Design review of an antibody Fv against an Actinomycetota ATP-binding protein

The Fv covers a mixed surface on its target, an ATP-binding protein from Actinomycetota. Strands supply a largely hydrophobic patch, loops contribute aspartates, and a helical segment presents two consecutive arginines.

Target sequence: MEIKLGIADVAREISLETEASAEELGAQLKSALADDGILEITDTKGRKVLVPARRVGFIELGSAHARPVGFGAV

Starting Fv: VH: EVQLQESGAELMKPGASVKISCKATGYVSDEYISEWIKQRPGHSLEWIGEIISWNGIIYYNEKVKGKVTFTADASSNTAYMQLSSLTSEDSAVYYCARIELGPAYWGQGTTLTVSS VL: DIELTQSPATLSVTPGDSVSLSCRASQSVYNFLHWYQQKSHESPRLLIKYANMLVSGIPSRFSGSGSGTDFTLSINSVETEDFGVYFCQQILRTPLTFGGGTKLDIK

A model of the two together, with the target as the first chain:
């Protein structure tokens, strides 16, 4: 699934391909916010993106076949 | 292209309360973090806390717990910091910062003097 | 709280010199560290974000390096406008603490 991250102080959105589901990403973000912790996302190439959860402004869920989280959009 | 304008210098008596404002003008984003920083003369910068626009979460430095309250007015793009029960240790310059999803901006500082 | 120790406290140089300012964290902050410049009677100015990302509009003579606990701000060929105090700040965990600063003085 392709995702885009909006991060405080970062001018460009970060685009990633991840195997994580929309539900997994939402749970990770929620858990990290509760602990004043780090959101860690591993892309499909095995690279890790680390960001303090309070700095994540949005996670945009995309891909041709993905449905919005929430109704499922976040 | 955003400018932050803080409220003017304040001279206050011990025990009083003060509310410092930080107004953002220009092309502002709805997604931002408002931060407040204290600097006493001859001292380093001290992070007071922040309020996050997109989730409403507020973080306070534990050292200011009970002294400081953050609020924001989205319709006027103004953040506020209230300090209560003022003492001479609250005499400092107070900066606001607005951290958007790209750029970050700083106010000019508000000098607070607390004296008898 | 994560403590940041900056050294030296004061650095006296002649314009044209190249300098390095140190910031050491009490625990790893990964790359979640910012550098600021503060001139007398002015608000702080963000120079470097996330350890090594130069802020738009900041001269290229400024650069940042390091990760984990040890960070360096480098200024190649110091100019007279660069004199002031430099602060590091960690943004990993609240409280988002600052270092004590390094004053860059003209010799």
């Amino acid at each position: 699934m392709e995702i885009k991250l909006g991060i405080a102080d970062v001018a460009r959105e970060i685009s990633l391909e991840t195997e994580a589901s929309a539900e997994e990403l939402g749970a990770q973000l929620k858990s990290a916010l509760a602990d004043d912790g780090i959101l860690e996302i591993t892309d499909t190439k095995g690279r890790k993106v680390l960001v303090p959860a309070r700095r994540v402004g949005f996670i945009e869920l995309g891909s041709a076949h993905a449905r919005p989280v929430g109704f499922g959009a976040v | 292209e955003v400018q932050l304008q803080e409220s003017g210098a304040e001279l206050m008596k011990p025990g009083a309360s003060v509310k410092i404002s930080c107004k953002a003008t220009g092309y502002v984003s709805d997604e931002y973090i408002s931060e407040w920083i204290k600097q006493r003369p001859g001292h380093s910068l001290e992070w007071i806390g922040e309020i996050i626009s997109w989730n409403g979460i507020i973080y306070y430095n534990e050292k200011v717990k009970g002294k400081v309250t953050f609020t924001a007015d989205a319709s006027s793009n103004t953040a506020y910091m209230q300090l209560s029960s003022l003492t001479s240790e609250d005499s400092a310059v107070y900066y606001c910062a607005r951290i958007e999803l790209g750029p970050a901006y700083w106010g000019q500082g508000t000098t607070l003097t607390v004296s008898s | 709280d994560i403590e940041l120790t900056q050294s030296p406290a004061t650095l006296s140089v002649t314009p044209g010199d190249s300098v390095s300012l140190s910031c050491r964290a009490s625990q790893s902050v990964y790359n979640f560290l910012h550098w600021y410049q503060q001139k007398s009677h002015e608000s702080p100015r963000l120079l470097i974000k996330y350890a090594n990302m130069l802020v738009s509009g900041i001269p290229s003579r400024f650069s940042g390096s390091g990760s984990g606990t040890d960070f360096t701000l480098s200024i190649n060929s110091v100019e007279t406008e660069d004199f002031g105090v430099y602060f590091c700040q960690q943004i990993l965990r609240t409280p988002l603490t600052f270092g004590g600063g390094t004053k860059l003085d003209i010799k």

Binder residues carry HC or LC for the heavy or light chain, and residues without a prefix belong to the target. Numbering is sequential along each chain. Every structure here is predicted, and every binding outcome is computed from the modelled interface rather than measured. Each mutant is made from, and compared with, the current lead, which is initially the starting Fv.

1. HC Glu31Lys is paired with LC Leu92Ser. The glutamate has no steady target contact, while the leucine lies against Ile38 and hydrogen-bonds to Arg54 through its backbone. The mutant is predicted to bind more avidly than the starting Fv and becomes the current lead. The lysine grazes Gly57, the serine keeps the backbone bond, and LC Phe32 replaces LC Tyr30 against Ile38. The leucine side chain appears dispensable, though either mutation could account for the gain.

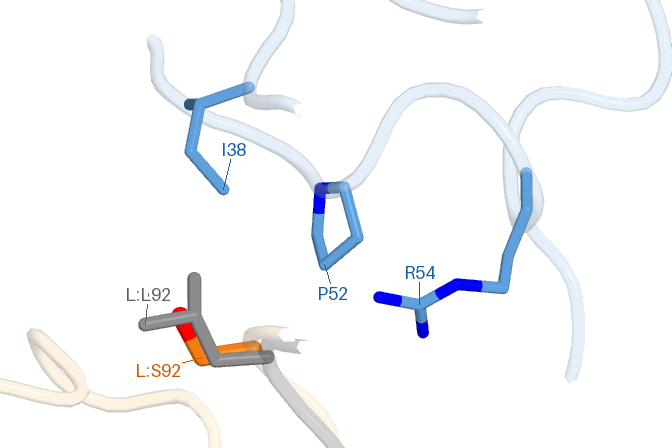
LC Leu92Ser near Ile38, Pro52 and Arg54, with the old side chain gray, the new one orange and target residues blue. Throughout, dashed lines are the polar contacts of just the one model drawn; a bond that most other predictions lack is treated as absent in the text.

2. HC Gly102Ala accompanies LC Ile91Glu. The glycine skims the Asp9 to Ala11 loop, and the isoleucine backbone bonds to Arg54. In this mutant, the predicted interaction is greatly weakened. No reliable binding arrangement emerges. The added methyl may disturb the fit at the loop, or the carboxylate may be costly to bury.

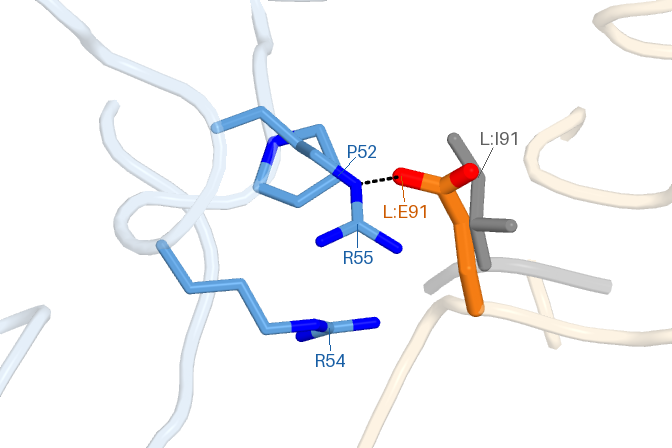
LC Ile91Glu with target Pro52, Arg54 and Arg55.

3. HC Ile99Gln changes a CDR-H3 residue that rests against Ala8, Asp9 and Arg55. Relative to the current lead, it is expected to bind far worse. The Fv cannot be placed with confidence. Because the mutation stands alone, it suggests that this site favors the branched, nonpolar shape of isoleucine over a flexible amide that needs hydrogen-bond partners.

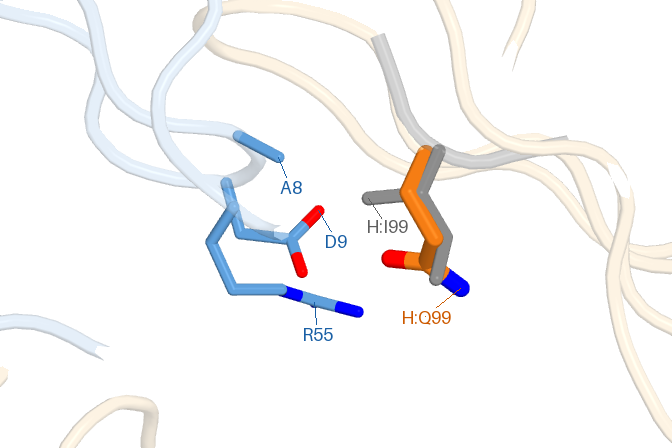
HC Ile99Gln with target Ala8, Asp9 and Arg55.

4. LC Phe32Arg and LC Tyr50Leu replace two aromatics. The phenylalanine covers Ile38, Leu50, Val51 and Pro52, while the tyrosine touches Asp9 and Val10 and bonds to the Ala8 backbone. Predicted binding after these mutations is sharply reduced. The complex is too uncertain to assign contacts. Putting a charge against the hydrophobic patch is a plausible cause, but the leucine may contribute.

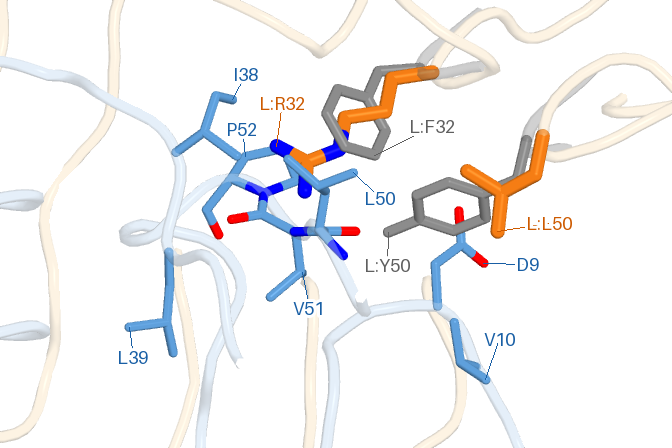
LC Phe32Arg and LC Tyr50Leu, laid onto the earlier design's pose, with target Asp9, Val10, Ile38, Leu50, Val51 and Pro52.

5. HC Asn55Asp and HC Ile57Tyr alter two CDR-H2 residues that only brush Leu33. When introduced into the current lead, they impair modelled binding. Neither new side chain holds a steady contact, although LC Tyr30 regains Ile38. Such small contact changes do not clearly explain the loss.

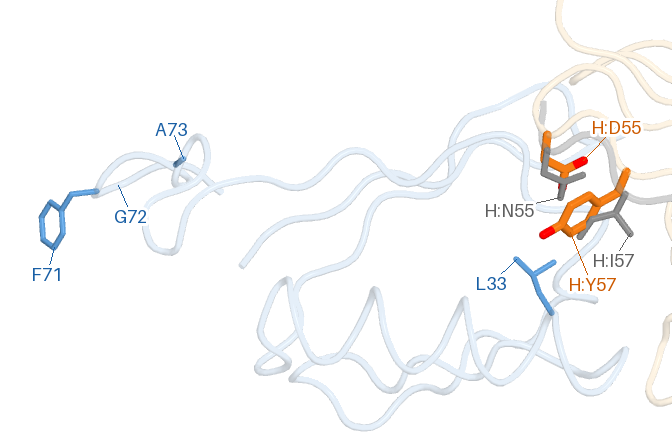
HC Asn55Asp and HC Ile57Tyr with target Leu33, Phe71, Gly72 and Ala73.

6. HC Ala104His enlarges a CDR-H3 residue that just reaches Asp9. The mutant is predicted to bind more avidly than the current lead and is carried forward. The histidine lies against Asp9 and hydrogen-bonds to it, while HC Leu101 loses Ala8 and LC Tyr50 loses Asp9. An imidazole offers both reach and a donor for the aspartate, which probably outweighs those losses.

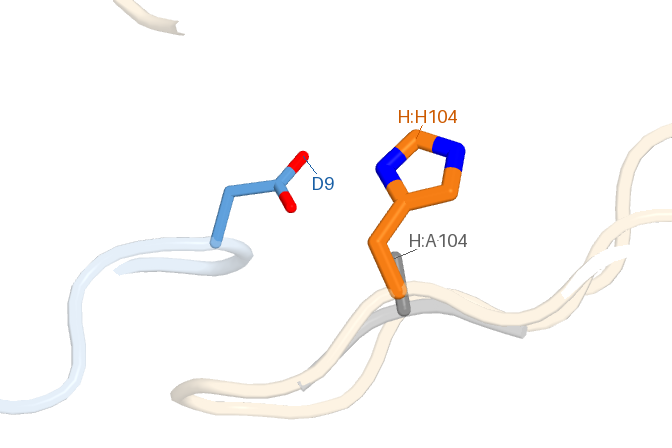
HC Ala104His with target Asp9.

7. HC Tyr59Trp comes with LC Phe32Tyr. The original tyrosine leans on Arg54, and the phenylalanine sits on the hydrophobic patch around Leu50. In this mutant, the computed interaction is much weaker. No dependable pose is found, even though both positions stay aromatic. The indole may be too bulky beside Arg54, or the new hydroxyl may lack a partner on the nonpolar patch.

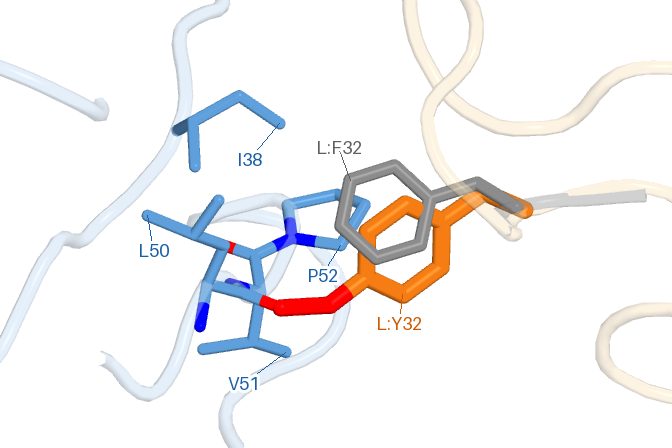
LC Phe32Tyr with target Ile38, Leu50, Val51 and Pro52.

8. HC Gly102Glu is combined with LC Ser92Gly. The HC glycine lightly touches Asp9, Val10 and Ala11, and the serine backbone bonds to Arg54. Relative to the current lead, the pair is expected to bind worse. The glutamate meets Ala11 and bonds to its backbone, and the Arg54 bond survives, so the contacts do not explain the result. An acid near Asp9 or a more flexible CDR-L3 could be responsible.

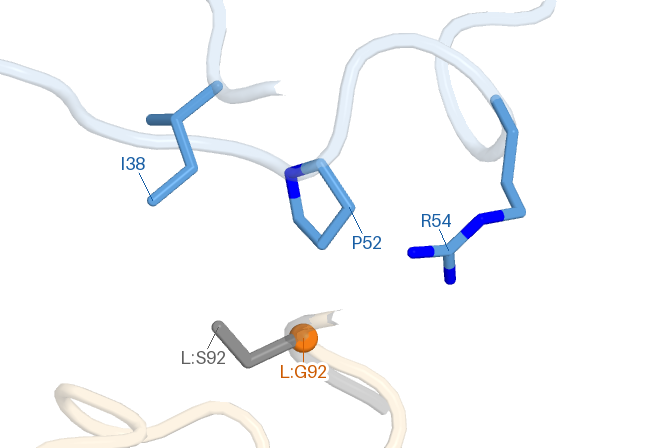
LC Ser92Gly with target Ile38, Pro52 and Arg54.

9. LC Ile91Leu moves the branch point of a residue that touches Arg55 and bonds to Arg54 through its backbone. Predicted binding after this mutation is improved, and the mutant becomes the current lead. The leucine keeps the backbone bond, but both it and HC Ile33 are now out of contact with Arg55. LC Tyr50 gains a hydrogen bond to that arginine and touches Asp9 again. The altered shape may let Arg55 trade nonpolar neighbors for a polar partner.

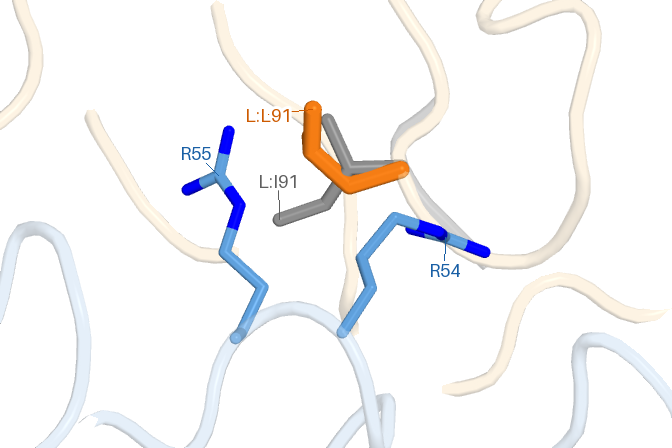
LC Ile91Leu with target Arg54 and Arg55.

10. LC Ser92Pro changes a residue whose contact is a backbone hydrogen bond to Arg54. When introduced into the current lead, it severely impairs predicted binding. The bond persists, so the contacts offer no explanation. Proline restricts the backbone and removes its amide hydrogen, which may strain CDR-L3.

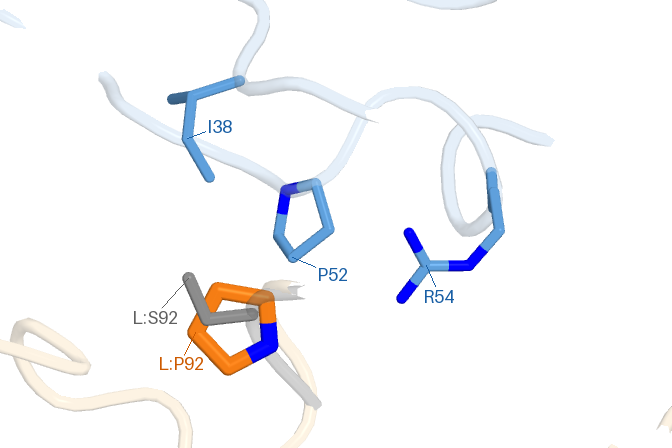
LC Ser92Pro with target Ile38, Pro52 and Arg54.

11. HC His104Val replaces the histidine that touches and hydrogen-bonds to Asp9. The mutant is predicted to bind less avidly than the current lead. Valine still touches Asp9 but forms no bond. LC Tyr50 switches its hydrogen bond from Arg55 to Asp9, HC Lys31 loses Phe58, and HC Trp54 loses Arg55. With both alanine and valine behind histidine, this position appears to reward a hydrogen-bond donor.

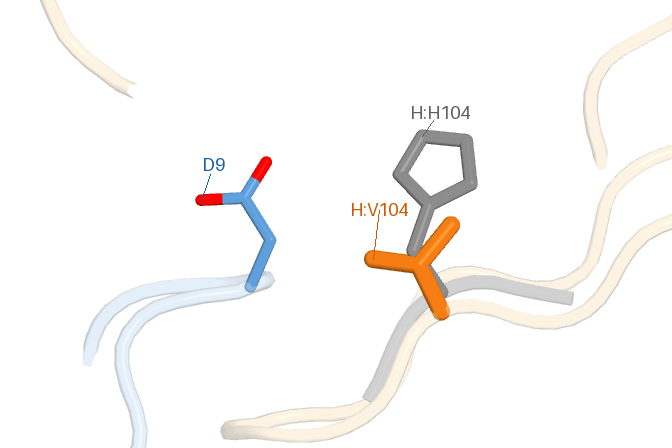
HC His104Val with target Asp9.

12. HC Lys31Glu and LC Leu91Ile restore two starting residues. In the current lead, the lysine lies against Phe58 and the leucine backbone bonds to Arg54. In this mutant, the modelled interaction is weakened. The glutamate makes no steady contact, and Arg55 loses LC Tyr50 and HC Trp54 while gaining HC Ile33 and a salt bridge to HC Glu50. This agrees with the preference for leucine in mutant 9, but leaves the lysine's own contribution unresolved.

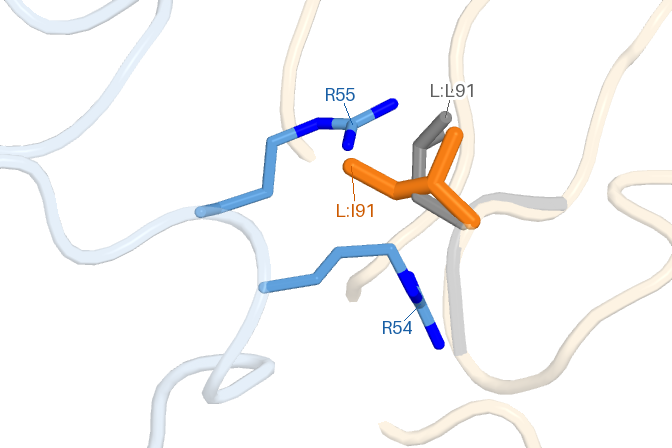
LC Leu91Ile with target Arg54 and Arg55.

13. HC Glu50Ser is paired with HC Ile99Thr. The glutamate is in marginal contact with Arg54, and the isoleucine rests on Ala8 and Asp9. Relative to the current lead, the mutant is expected to bind far worse. Threonine keeps both contacts and serine holds none, while HC Ile52 leaves Arg54 and HC His104 fits less closely against Asp9. Removing an acid near the arginines may matter, as may making HC position 99 smaller and more polar.

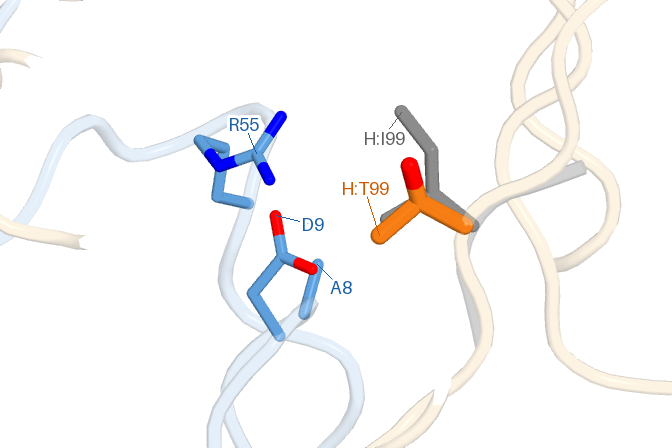
HC Ile99Thr with target Ala8, Asp9 and Arg55.

14. HC Gly102Ala comes with LC Ser92Phe. The glycine skirts the Asp9 loop, and the serine backbone bonds to Arg54. Computed binding after these mutations is greatly reduced. No trustworthy complex results. The alanine is shared with mutant 2, which casts suspicion on it, although a bulky ring in CDR-L3 could also interfere.

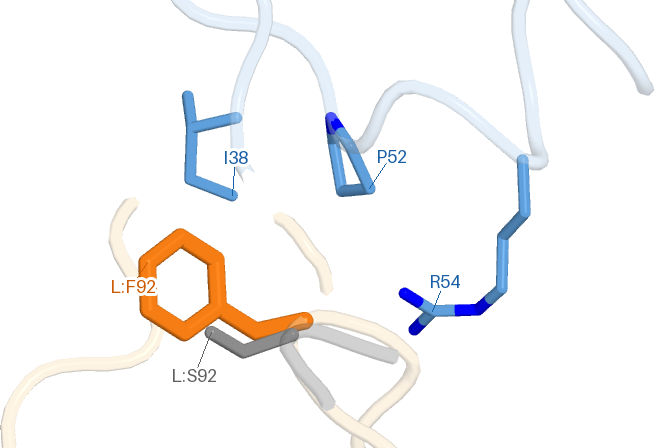
LC Ser92Phe with target Ile38, Pro52 and Arg54.

15. LC Tyr30Arg accompanies LC Arg93Asp. The tyrosine lies on Leu50, and the original arginine brushes Asp35, Asp36 and Arg54. When introduced together, the mutations strongly impair predicted binding. The new arginine only grazes Ile38 and Leu50, and the aspartate stays loosely beside Asp36 and Arg54. Likely costs are the loss of aromatic cover on the hydrophobic patch and repulsion from Asp36.

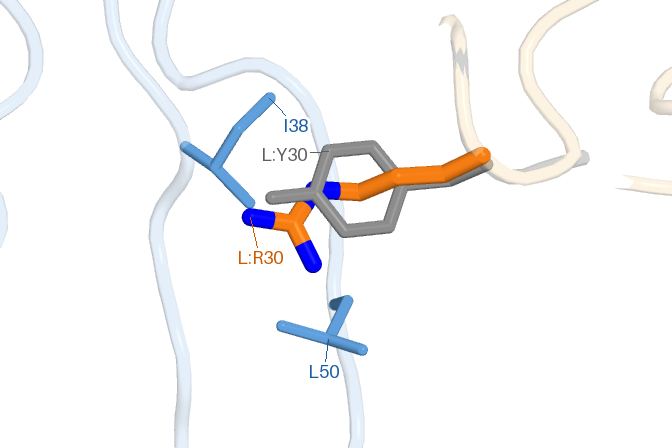
LC Tyr30Arg with target Ile38 and Leu50.

16. HC Tyr59Arg and LC Tyr30Trp replace tyrosines that contact Arg54 and Leu50, respectively. The mutant is predicted to bind about as well as the current lead and is not carried forward. Tryptophan keeps the Leu50 contact. The arginine bonds to the Leu33 backbone and touches Asp36, but brings its positive charge close to Arg54, so gains and costs may cancel.

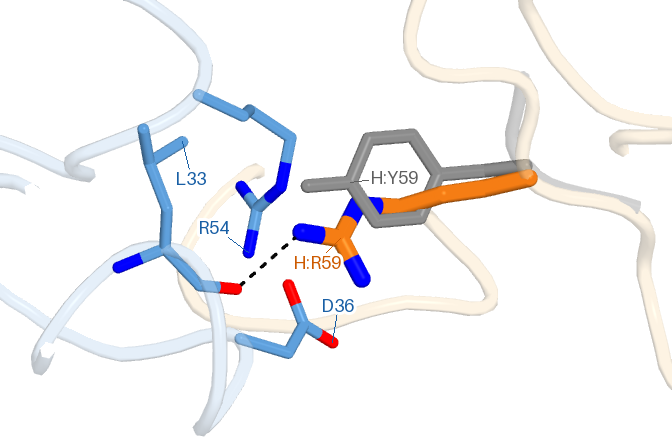
HC Tyr59Arg with target Leu33, Asp36 and Arg54.

17. LC Val29Ile is combined with LC Tyr50Asp. The valine has no steady target contact, while the tyrosine touches Asp9 and Val10 and bonds to Arg55 and the Ala8 backbone. In this mutant, the predicted interaction is strengthened, and it becomes the current lead. The aspartate exchanges those contacts for a salt bridge with Arg55. Elsewhere, HC Glu50 forms a salt bridge with Arg54, and HC Leu101 gains Ala8 and Gly57. Charge pairing at both arginines is the likeliest reason, though the isoleucine, still off the target, could act indirectly.

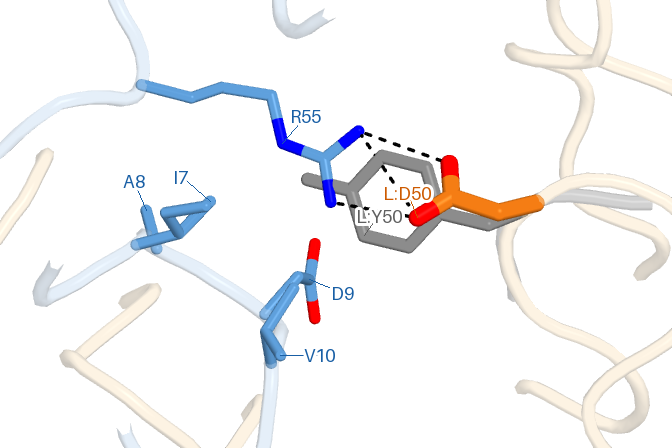
LC Tyr50Asp with target Ile7, Ala8, Asp9, Val10 and Arg55.

18. HC Ile99Val and HC Gly102Ala both alter CDR-H3. The isoleucine contacts Ala8 and Asp9, and the glycine now shares a backbone hydrogen bond with Val10. Relative to the current lead, the mutant is expected to bind far worse. Valine retains its contacts, but alanine loses the Val10 bond. Arg54 also parts from HC Glu50 and HC Tyr59, and Phe58 from HC Lys31. Glycine may permit a backbone geometry that alanine disfavors, although the smaller valine may share responsibility.

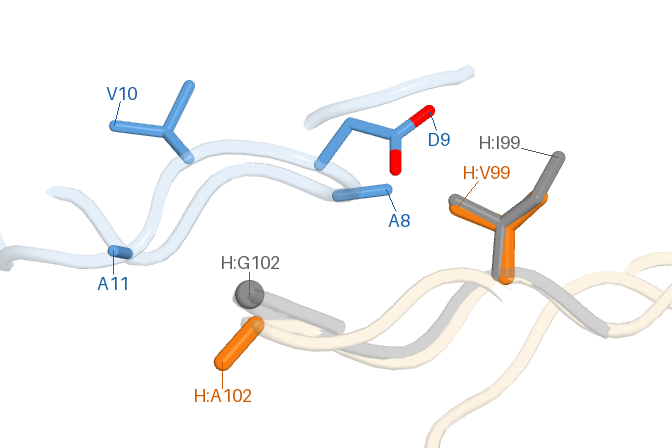
HC Ile99Val and HC Gly102Ala with target Ala8, Asp9, Val10 and Ala11.

The best design overall is mutant 17, which carries HC Glu31Lys, HC Ala104His, LC Val29Ile, LC Tyr50Asp, LC Ile91Leu and LC Leu92Ser. It is predicted to bind far better than the starting Fv, with a confidently modelled interface.

Final Fv: VH: EVQLQESGAELMKPGASVKISCKATGYVSDKYISEWIKQRPGHSLEWIGEIISWNGIIYYNEKVKGKVTFTADASSNTAYMQLSSLTSEDSAVYYCARIELGPHYWGQGTTLTVSS VL: DIELTQSPATLSVTPGDSVSLSCRASQSIYNFLHWYQQKSHESPRLLIKDANMLVSGIPSRFSGSGSGTDFTLSINSVETEDFGVYFCQQLSRTPLTFGGGTKLDIK

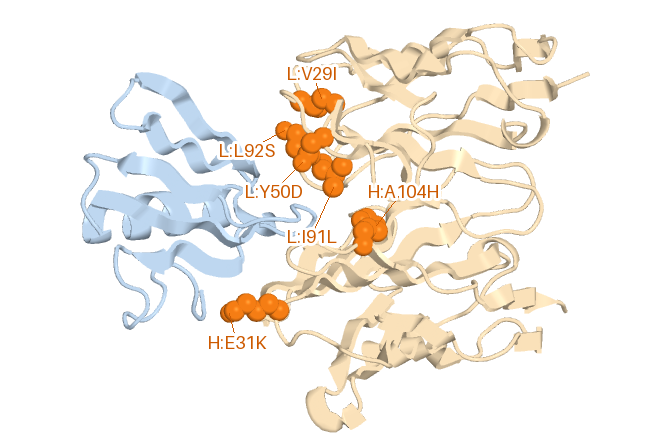
The whole final complex, with the target pale blue, the binder pale orange and side chains that differ from the start as orange spheres.

At the target's Asp9 loop, the predictions favor polar partners and a close backbone fit. HC His104 and LC His34 hydrogen-bond to Asp9, LC Lys49 forms a salt bridge with it, and the backbones of HC Glu100 and HC Gly102 pair with the loop. Isoleucine is the preferred side chain among those tried at HC position 99.

At the arginines, the predictions favor acids, with HC Glu50 facing Arg54 and LC Asp50 facing Arg55, and leucine over isoleucine at LC position 91. Nearby, LC Thr94 hydrogen-bonds to Asp36. The strands take nonpolar cover: LC Phe32 and an aromatic at LC position 30 around Leu50, and HC Trp54 and HC Leu101 around Gly57.

The clearest things to avoid, each predicted to weaken binding on its own, are glutamine at HC position 99, proline at LC position 92 and, less severely, valine at HC position 104. The predictions also discourage replacing HC Gly102, removing HC Glu50 or placing arginine on the hydrophobic patch, though that evidence comes only from paired mutations.